Scientist: The target is the DUF3077 domain-containing protein from Pseudomonas. Its sequence is: MKNNRHEKAPSAPTLEAYEAVNISEDIHMTKHTEVNEKLNAGAFKGPVTVALSFARCNIEGQDLYGVRPGVPAVDALNQASCTLYSVKKSLEDAGMSELVVTPSQAWLLHMAIESAKAAIDSVAEGLEKAR
The binder we start from, a minibinder, is: DSALQILDLDGMPVYLIQTEDGRVYAALFRVDDDGEEELVEVVDMDEDDGDERAEEAIKEAIRSQAPGLSDEEIDIITELMMGIIRVVVRMARN

The two are predicted to dock like this:
């Protein structure tokens, strides 16, 4: 009975809500400082991607594509986020009516999802190897 | 305290915040019609249920913003967003 469900509105302000306001103010002040520190850390070797293949293309199990190693983690994750945004918008456009995703559209979305996952996994593997 | 925007899914920026005592929070915002960021949810990623709370907050935000998506589509998108969040949390702790 969906119509009997109360909205998931936040309850009255709580300690977590008070802390959240303080965190929001801290975010605005910290963003400018953090960016400057990263720009000035010329010797900093932030995490990077490792080589990671995907898109199996034959019965021997060979992969056609791969994540290039050595890409800064921030850049790889931003690219994955952009790809995820595009997938969301494509699915939203296709799913707003009774229309179904065509086989060719499904293939494109599959490849986009697989590439985003590969980028995320490449950064994660790089962090594990740096330990 | 430090804060880093780790992703923005169609006007829903997500920040990772590490306090001076080392605790890590994920903060989900929504951009209103005036372009101001409005806090929607804060999750303590060091709590035992932090991943679950972050996942549910993301699912609810996607469901609200894109009501035409199926539960399976929402789950796929949420899984990838959680993958990004988990990686950045690990980066912050290193």
């Amino acid at each position: 009975m969906k119509n009997n469900r109360h909205e998931k509105a936040p309850s009255a302000p709580t300690l977590e809500a008070y802390e959240a306001v303080n965190i929001s103010e801290d975010i605005h002040m910290t963003k400018h400082t953090e960016v400057n520190e990263k720009l000035n850390a010329g010797a900093f070797k932030g995490p990077v991607t490792v080589a990671l293949s995907f898109a199996r293309c034959n019965i021997e199990g060979q992969d056609l594509y791969g994540v290039r190693p050595g890409v800064p983690a921030v850049d790889a994750l931003n690219q994955a986020s952009c790809t995820l945004y595009s997938v969301k918008k494509s699915l939203e456009d296709a799913g707003m009516s009774e229309l179904v995703v065509t086989p060719s559209q499904a293939w494109l979305l599959h490849m986009a999802i697989e590439s985003a996952k590969a980028a995320i996994d490449s950064v994660a593997e790089g962090l594990e190897k740096a330990r | 305290d430090s804060a880093l925007q780790i992703l923005d899914l169609d006007g829903m920026p997500v920040y990772l915040i590490q306090t001076e005592d080392g605790r890590v929070y994920a903060a989900l915002f929504r951009v209103d019609d005036d372009g101001e960021e409005e806090l929607v949810e804060v999750v303590d990623m060091d709590e035992d249920d932090g991943d679950e709370r972050a996942e549910e907050a993301i699912k609810e935000a996607i469901r609200s913003q894109a009501p035409g998506l199926s539960d399976e589509e929402i789950d796929i998108i949420t899984e990838l967003m959680m993958g990004i969040i988990r990686v950045v949390v690990r980066m912050a702790r290193n």
The structures are computed models, and whether a mutation helps, hurts or leaves binding alone is likewise a computed judgment, not a measurement. Take the first variant: S to E at position 2, D to G at position 10 and E to N at position 73. Does it lose affinity for the target?

Colleague: Yes, affinity is predicted to be lost, so the incumbent stays. In the incumbent, the binder's loop residue D10 packs on the target's Y85 and forms a salt bridge with its K88, though it also sits near the like-charged E92. On helix 2, E73 packs on the target's L91, while S2 only grazes D26 and E34. The model no longer places the variant reliably, so its new contacts can't be read. G has no side chain to offer K88, which probably hurts, but the three mutations came together.

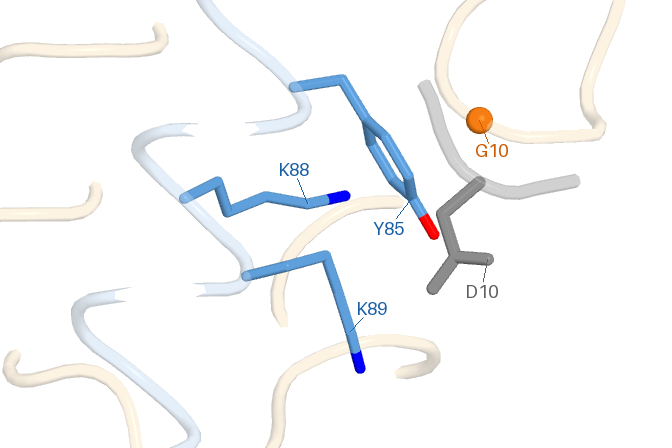
D to G at position 10 beside the target's Y85, K88 and K89, with the old side chain in gray, the new one in orange and the target's residues in blue. Dashes in these pictures mark polar contacts in a single prediction; the text follows the consensus of the predictions, so the two can differ.

Scientist: True or false: a variant with D to A at position 10, E to A at position 37 and R to E at position 90 would outperform the incumbent?

Colleague: False, it is predicted to underperform. D10 again gives up its charge, and with it the salt bridge to the target's K88. E37, on strand 4, has only a slight contact with H28. R90, on helix 2, pairs with the target's E128 but lies close to the like-charged R131. The variant has no dependable modelled pose, so whether E90 finds a partner is unknown. Losing the charge at position 10 is a likely contributor, no more than that.

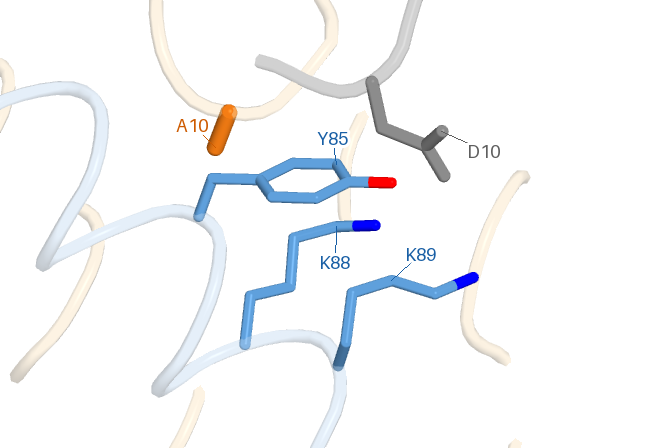
D to A at position 10, laid onto the earlier design's pose, near the target's Y85, K88 and K89.

Scientist: Next, L to M at position 4, D to Y at position 10, Q to N at position 65 and L to F at position 69. Does that leave binding intact?

Colleague: No, the predictions say it impairs binding. Two of these residues serve the target's K88 in the incumbent: D10 by salt bridge and Q65, on helix 1, by hydrogen bond. L69, in the loop before helix 2, packs on L91, and L4 lightly touches K38. Y10 could still offer an aromatic ring, but it can't replace the negative charge facing K88. With the variant's placement uncertain, the blame can't be divided.

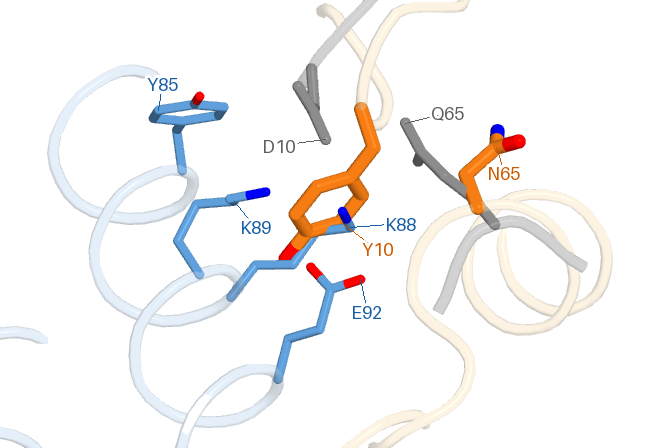
D to Y at position 10 and Q to N at position 65, laid onto the earlier design's pose, near the target's Y85, K88, K89 and E92.

Scientist: Where does the variant with D to S at position 8, D to R at position 10 and I to A at position 17 land relative to the incumbent?

Colleague: Below it, by prediction. R10 would bring positive charge to the spot where D10 pairs with the target's K88, a likely clash of like charges. I17, on strand 2, packs on the target's I23 and I27, and A is much smaller. D8 merely brushes S81. No trustworthy pose comes out, so these remain inferences from the old contacts.

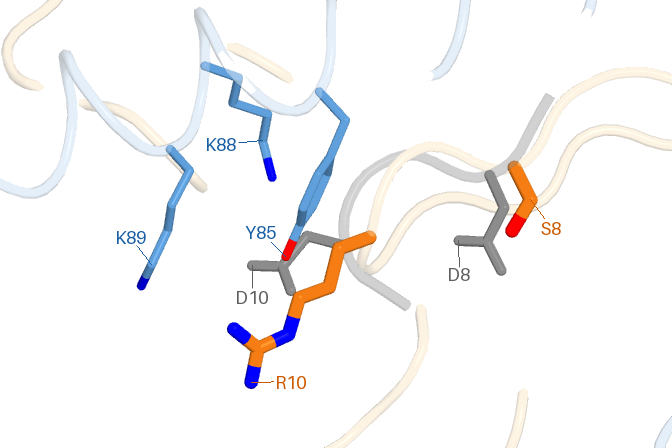
D to R at position 10 and D to S at position 8, near the target's Y85, K88 and K89.

Scientist: What is the expected outcome for A to H at position 3, L to V at position 69 and L to A at position 80?

Colleague: Likely impaired relative to the incumbent. On helix 2, L80 packs on the target's L84 and K117; A3, on strand 1, packs on I27; L69 packs on L91. The trimmed side chain at position 80 probably fills less of the greasy surface around L84. The model can't settle the variant's position, and H3 or V69 may share the fault.

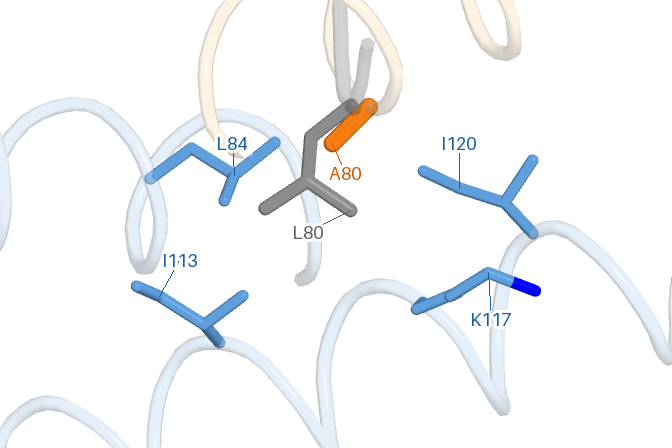
L to A at position 80 near the target's L84, I113, K117 and I120.

Scientist: If we made L to F at position 9, Y to D at position 15 and I to L at position 76, would the binder lose grip?

Colleague: No, its predicted grip stays about the same, and the incumbent is kept. Y15, on strand 2, packs on the target's I27 and K31 and hydrogen-bonds to K31; D15 forms a salt bridge with K31 instead. L9 packs on L84, Y85 and K88, whereas F9 finds no lasting contact. L76 still packs on I113, as I76 did. The pose shifts: the binder's R90 gains L127, while Y25 loses I23, F29 loses I27 and L39 loses A20. The new charge pair may help offset those losses.

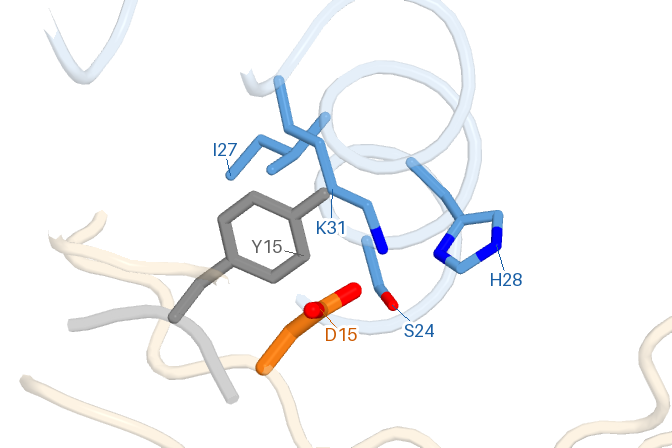
Y to D at position 15 near the target's S24, I27, H28 and K31.

Scientist: Now D to Q at position 1, L to V at position 9 and Y to E at position 15. Does this one lose affinity?

Colleague: Yes, a loss is predicted. D1 sits near the target's like-charged D26, so neutral Q should ease some repulsion. But L9 gives way to a smaller side chain where it packs on L84, Y85 and K88, and Y15 gives up its ring against I27 and K31. E15 could in principle pair with K31, yet no firm pose shows whether it does. Which mutation costs most is unresolved.

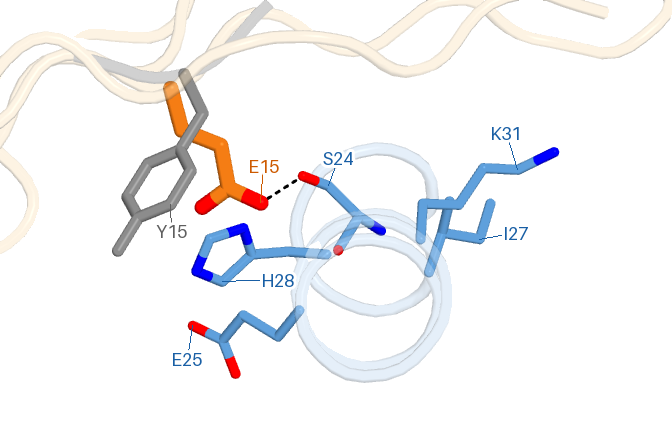
Y to E at position 15 near the target's S24, E25, I27, H28 and K31.

Scientist: True or false: I to L at position 17, G to N at position 68, G to P at position 83 and R to E at position 90 would together beat the incumbent?

Colleague: False, the variant is expected to underperform. L17 is as greasy as I17, so the old contacts with the target's I23 and I27 don't explain much. P83 is the likelier trouble, since P tends to disrupt a helix and G83 lies within helix 2, lightly touching I120. G68 grazes G95, and R90 holds its salt bridge with E128. The modelled complex is too uncertain to confirm any of this.

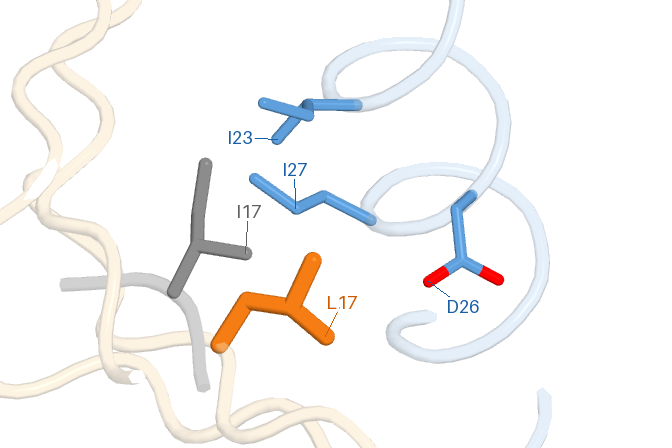
I to L at position 17 near the target's I23, D26 and I27.

Scientist: Does F to R at position 29, A to I at position 66, L to E at position 69 and R to E at position 90 leave binding intact?

Colleague: No, binding is predicted to suffer. F29, on strand 3, packs on the target's S24 and I27, and L69 packs on L91. Both become charged, which poorly suits greasy neighbors like I27 and L91. A66 packs on E92, and R90 pairs with E128. The prediction doesn't fix where the variant sits, so the new side chains' partners are unknown.

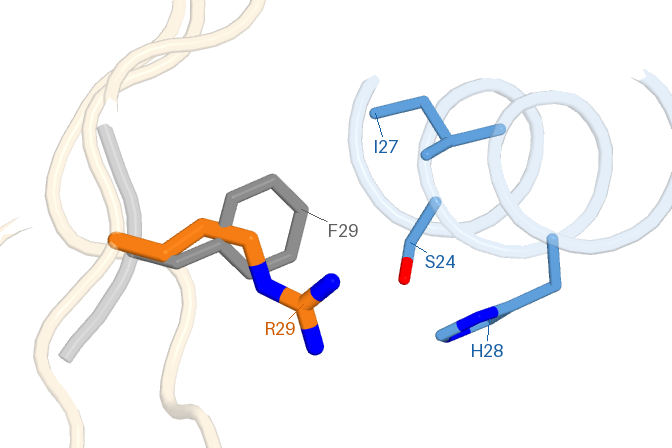
F to R at position 29, laid onto the earlier design's pose, near the target's S24, I27 and H28.

Scientist: Where does I to V at position 17, L to Y at position 39 and I to K at position 62 land?

Colleague: Below the incumbent, again by prediction. I62, on helix 1, lightly touches the target's K88, so K62 would set two positive charges near each other, a plausible cost. V17 is a modest trim against I23 and I27, and L39, on strand 4, packs on A20. The variant yields no reliable pose, and the mutations can't be separated.

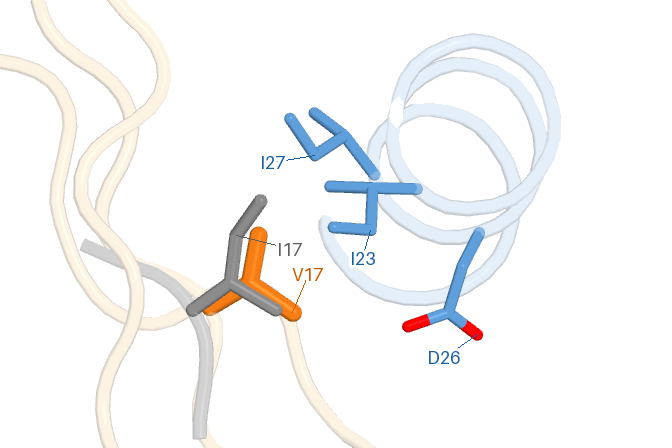
I to V at position 17, laid onto the earlier design's pose, near the target's I23, D26 and I27.

Scientist: What should we expect from L to M at position 7, D to E at position 8, Y to L at position 25 and N to T at position 94?

Colleague: Binding that is likely impaired relative to the incumbent. Y25, on strand 3, packs on the target's I23; L25 stays greasy but loses the aromatic ring, which may matter. The others sit at the margins: L7 and D8 each brush S81, and N94 brushes L127. With no settled pose for the variant, that reason is tentative.

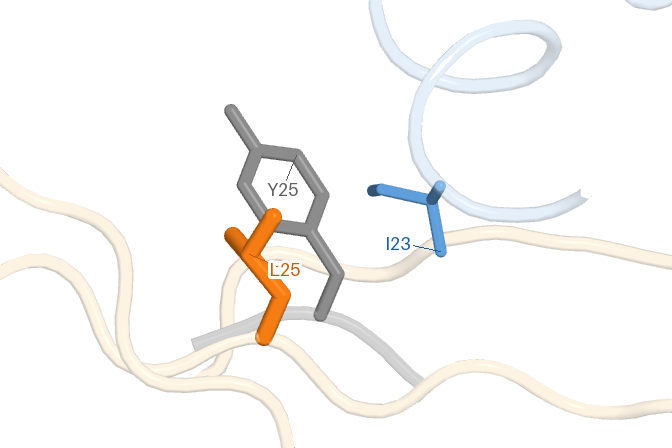
Y to L at position 25 near the target's I23.

Scientist: If D to S at position 1, E to A at position 41 and V to F at position 88 were made, would the grip loosen?

Colleague: No, it is predicted to tighten, and by a large margin. All three mutations carry forward in a new incumbent. D1 sat near the target's like-charged D26; S1 hydrogen-bonds to it. On helix 2, V88 scarcely met L77, while the larger F88 packs on it. R90 also gains packing on L127. Position 41 has no steady target contact before or after. Relieved repulsion and added greasy surface both fit the gain, but their shares are unknown.

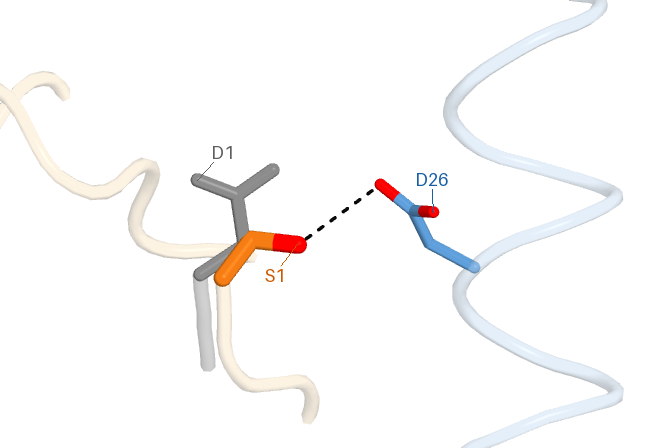
D to S at position 1 near the target's D26.

Scientist: From that new incumbent, take G to D at position 11, E to N at position 73 and M to I at position 81. Does it lose affinity?

Colleague: Yes, a large loss is predicted, and the incumbent stands. On helix 2, E73 packs on the target's L91 and M81 on L84. G11, in a loop, has no steady contact. The variant can't be placed with confidence, and the old contacts alone don't account for so large a drop.

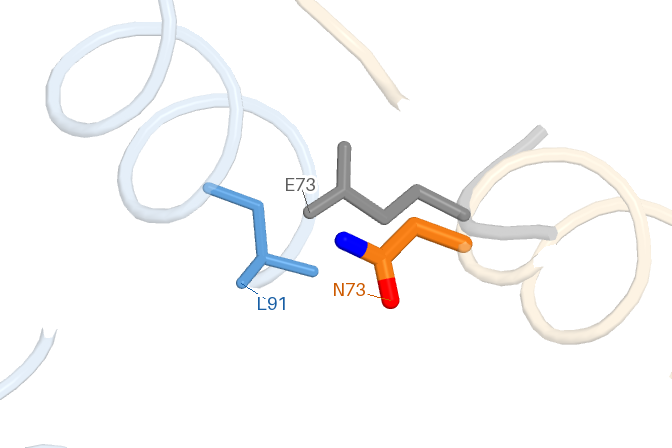
E to N at position 73 near the target's L91.

Scientist: True or false: L to V at position 4, E to D at position 73 and N to Q at position 94 would outperform the incumbent?

Colleague: True, it is predicted to outperform it, so V4, D73 and Q94 are kept. The contacts change little. On strand 1, L4 packs on the target's K38, while V4 packs on N36. D73 still packs on L91, as E73 did, and position 94 still only skims L127. D73 does preserve the negative charge, but nothing here clearly explains the gain.

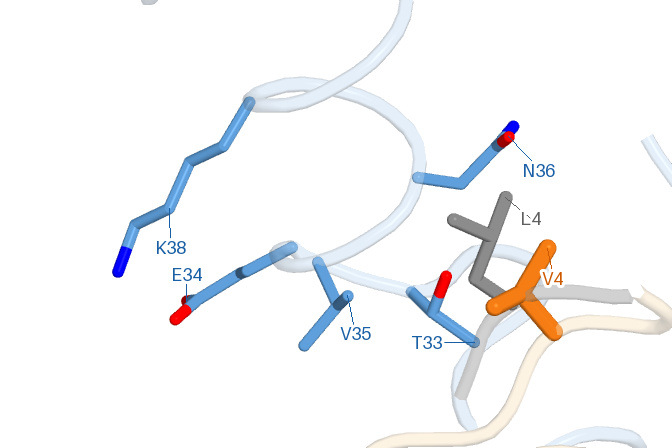
L to V at position 4 near the target's T33, E34, V35, N36 and K38.

Scientist: Does S to Y at position 2, V to N at position 42, E to N at position 47 and F to W at position 88 leave binding intact?

Colleague: No, it is predicted to impair binding. W88 packs on the target's V74 as well as L77, but N42 loses V42's packing on A20, as a polar side chain might. Y2 drops S2's faint touch on E34, and position 47 has no steady contact either way. The pose also shifts: L9 loses L84 and Y85, and D10 loses its packing on K88, while L7 gains S81, I62 gains K88 and D10 hydrogen-bonds to Y85.

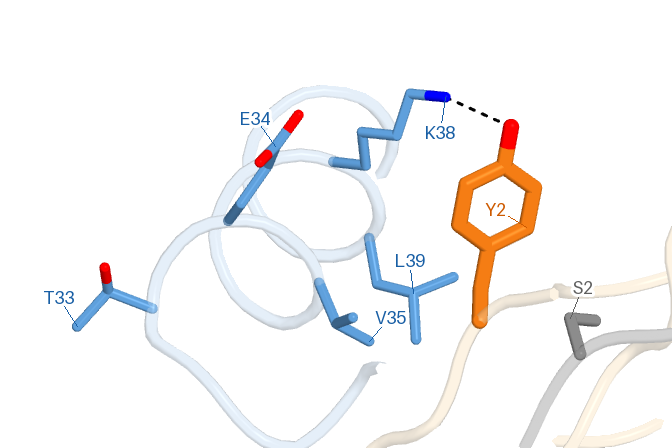
S to Y at position 2 near the target's T33, E34, V35, K38 and L39.

Scientist: Where does D to G at position 10, G to D at position 11 and V to L at position 87 land?

Colleague: Below the incumbent, by prediction. D10 packs on the target's Y85 and K88 and forms salt bridges with K88 and K89. G10 barely meets Y85, and D11 recovers a salt bridge with K88 only, so moving the charge one place along is probably an incomplete replacement. On helix 2, L87 keeps V87's contacts with L77, V123 and A124 and adds I120. Nearby, I77 and M81 lose L84, and L80 trades I113 for I120. L7 packs on S81, and D8's backbone hydrogen-bonds to it.

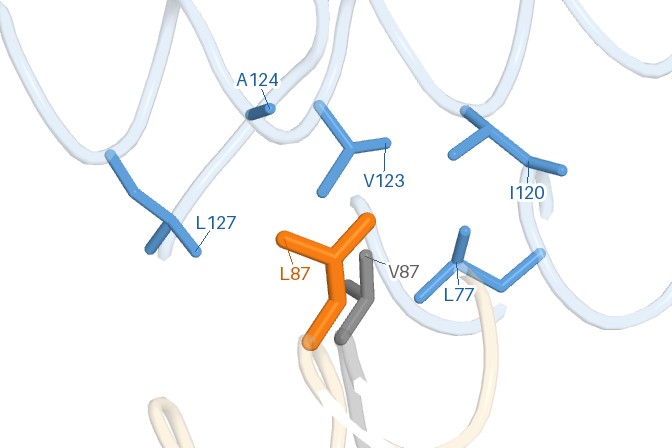
V to L at position 87 near the target's L77, I120, V123, A124 and L127.

Scientist: And the expected outcome of S to E at position 2, I to L at position 6 and L to F at position 39?

Colleague: Likely impaired, and heavily, so the incumbent holds. F39 does gain packing on the target's S24, where L39 had no steady contact. But the pose shifts, and D10 loses both its packing on K88 and its salt bridge there. L9 also leaves K88, for S81. E2 finds nothing steady, and position 6 makes only faint contacts throughout. The lost charge pairing probably outweighs the new ring contact.

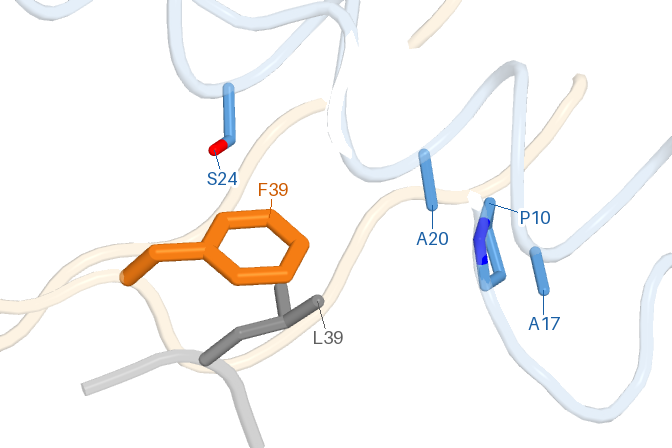
L to F at position 39 near the target's P10, A17, A20 and S24.

Scientist: If V to K at position 4, D to N at position 8, F to Y at position 88 and R to E at position 90 were made, would the grip loosen?

Colleague: No, it is predicted to tighten, and all four mutations carry forward. R90 pairs with the target's E128 but crowds the like-charged R131; E90 pairs with R131 instead and still packs on L127. Y88 keeps F88's packing on L77. K4 only skims T30, E34 and E37, and position 8 has no steady contact. L80 gains A116, and Q94's side chain hydrogen-bonds to L127's backbone. The better charge match at position 90 plausibly helps, though the mutation isn't isolated.

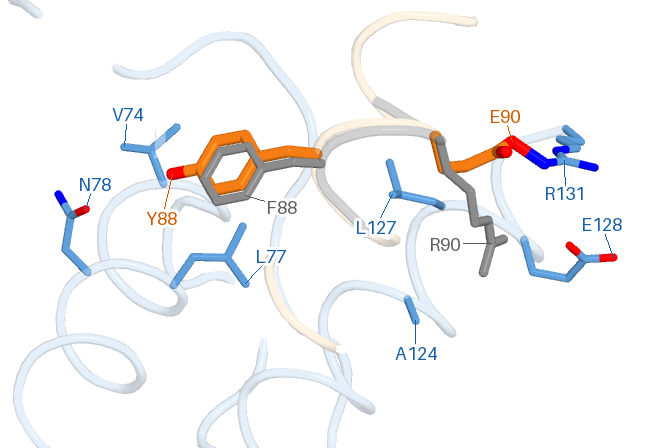
R to E at position 90 and F to Y at position 88 near the target's V74, L77, N78, A124, L127, E128 and R131.

Scientist: Which design is the best overall?

Colleague: This latest incumbent, predicted to bind far better than the starting design. Its sequence is: SSAKQILNLDGMPVYLIQTEDGRVYAALFRVDDDGEEELVAVVDMDEDDGDERAEEAIKEAIRSQAPGLSDEDIDIITELMMGIIRVYVEMARQ

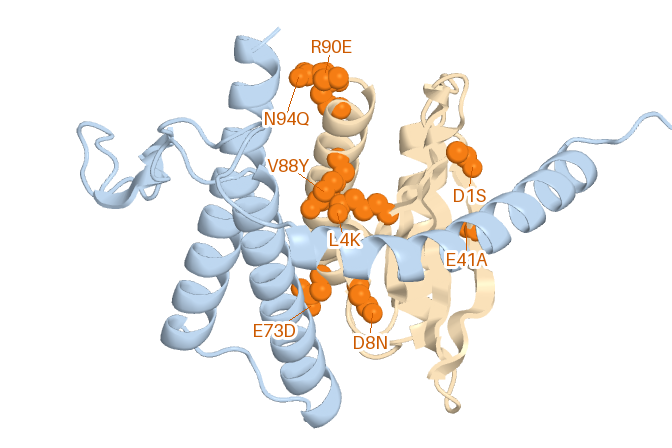
The whole final complex, with the target in pale blue, the binder in pale orange and the side chains that differ from the start as orange spheres.

Scientist: So what does this target want from a binder?

Colleague: The predictions favor a greasy core with well-matched charges around it. On the binder's helix 2, I77, L80, M81, I84, V87 and M91 line the target's helices around L77, L84, I120 and L127. Position 88 favors an aromatic: F and Y both appear in improved variants, while W appears in a weaker one with other changes. On the strands, A3, Y15, I17, Y25, F29, L39 and V42 cover A20, I23 and I27, and want mostly greasy or aromatic side chains. Position 15 may tolerate D, which pairs with K31 in a variant that ties.

At the rim, keep D at position 10, facing K88 and K89. G, A, Y and R there all come with predicted losses, though never alone. Position 1 favors a small polar S beside D26 over a like charge. Position 73 seems to prefer an acid, since D comes with a gain and N with losses. E at position 90 suits R131 in the final design, yet it also appears in weaker variants, so its value may depend on its surroundings.

Avoid burying charge against I27 or L91, and be wary of P within helix 2. Those are cautions drawn from mixed variants. Whether any of these designs really binds remains unknown.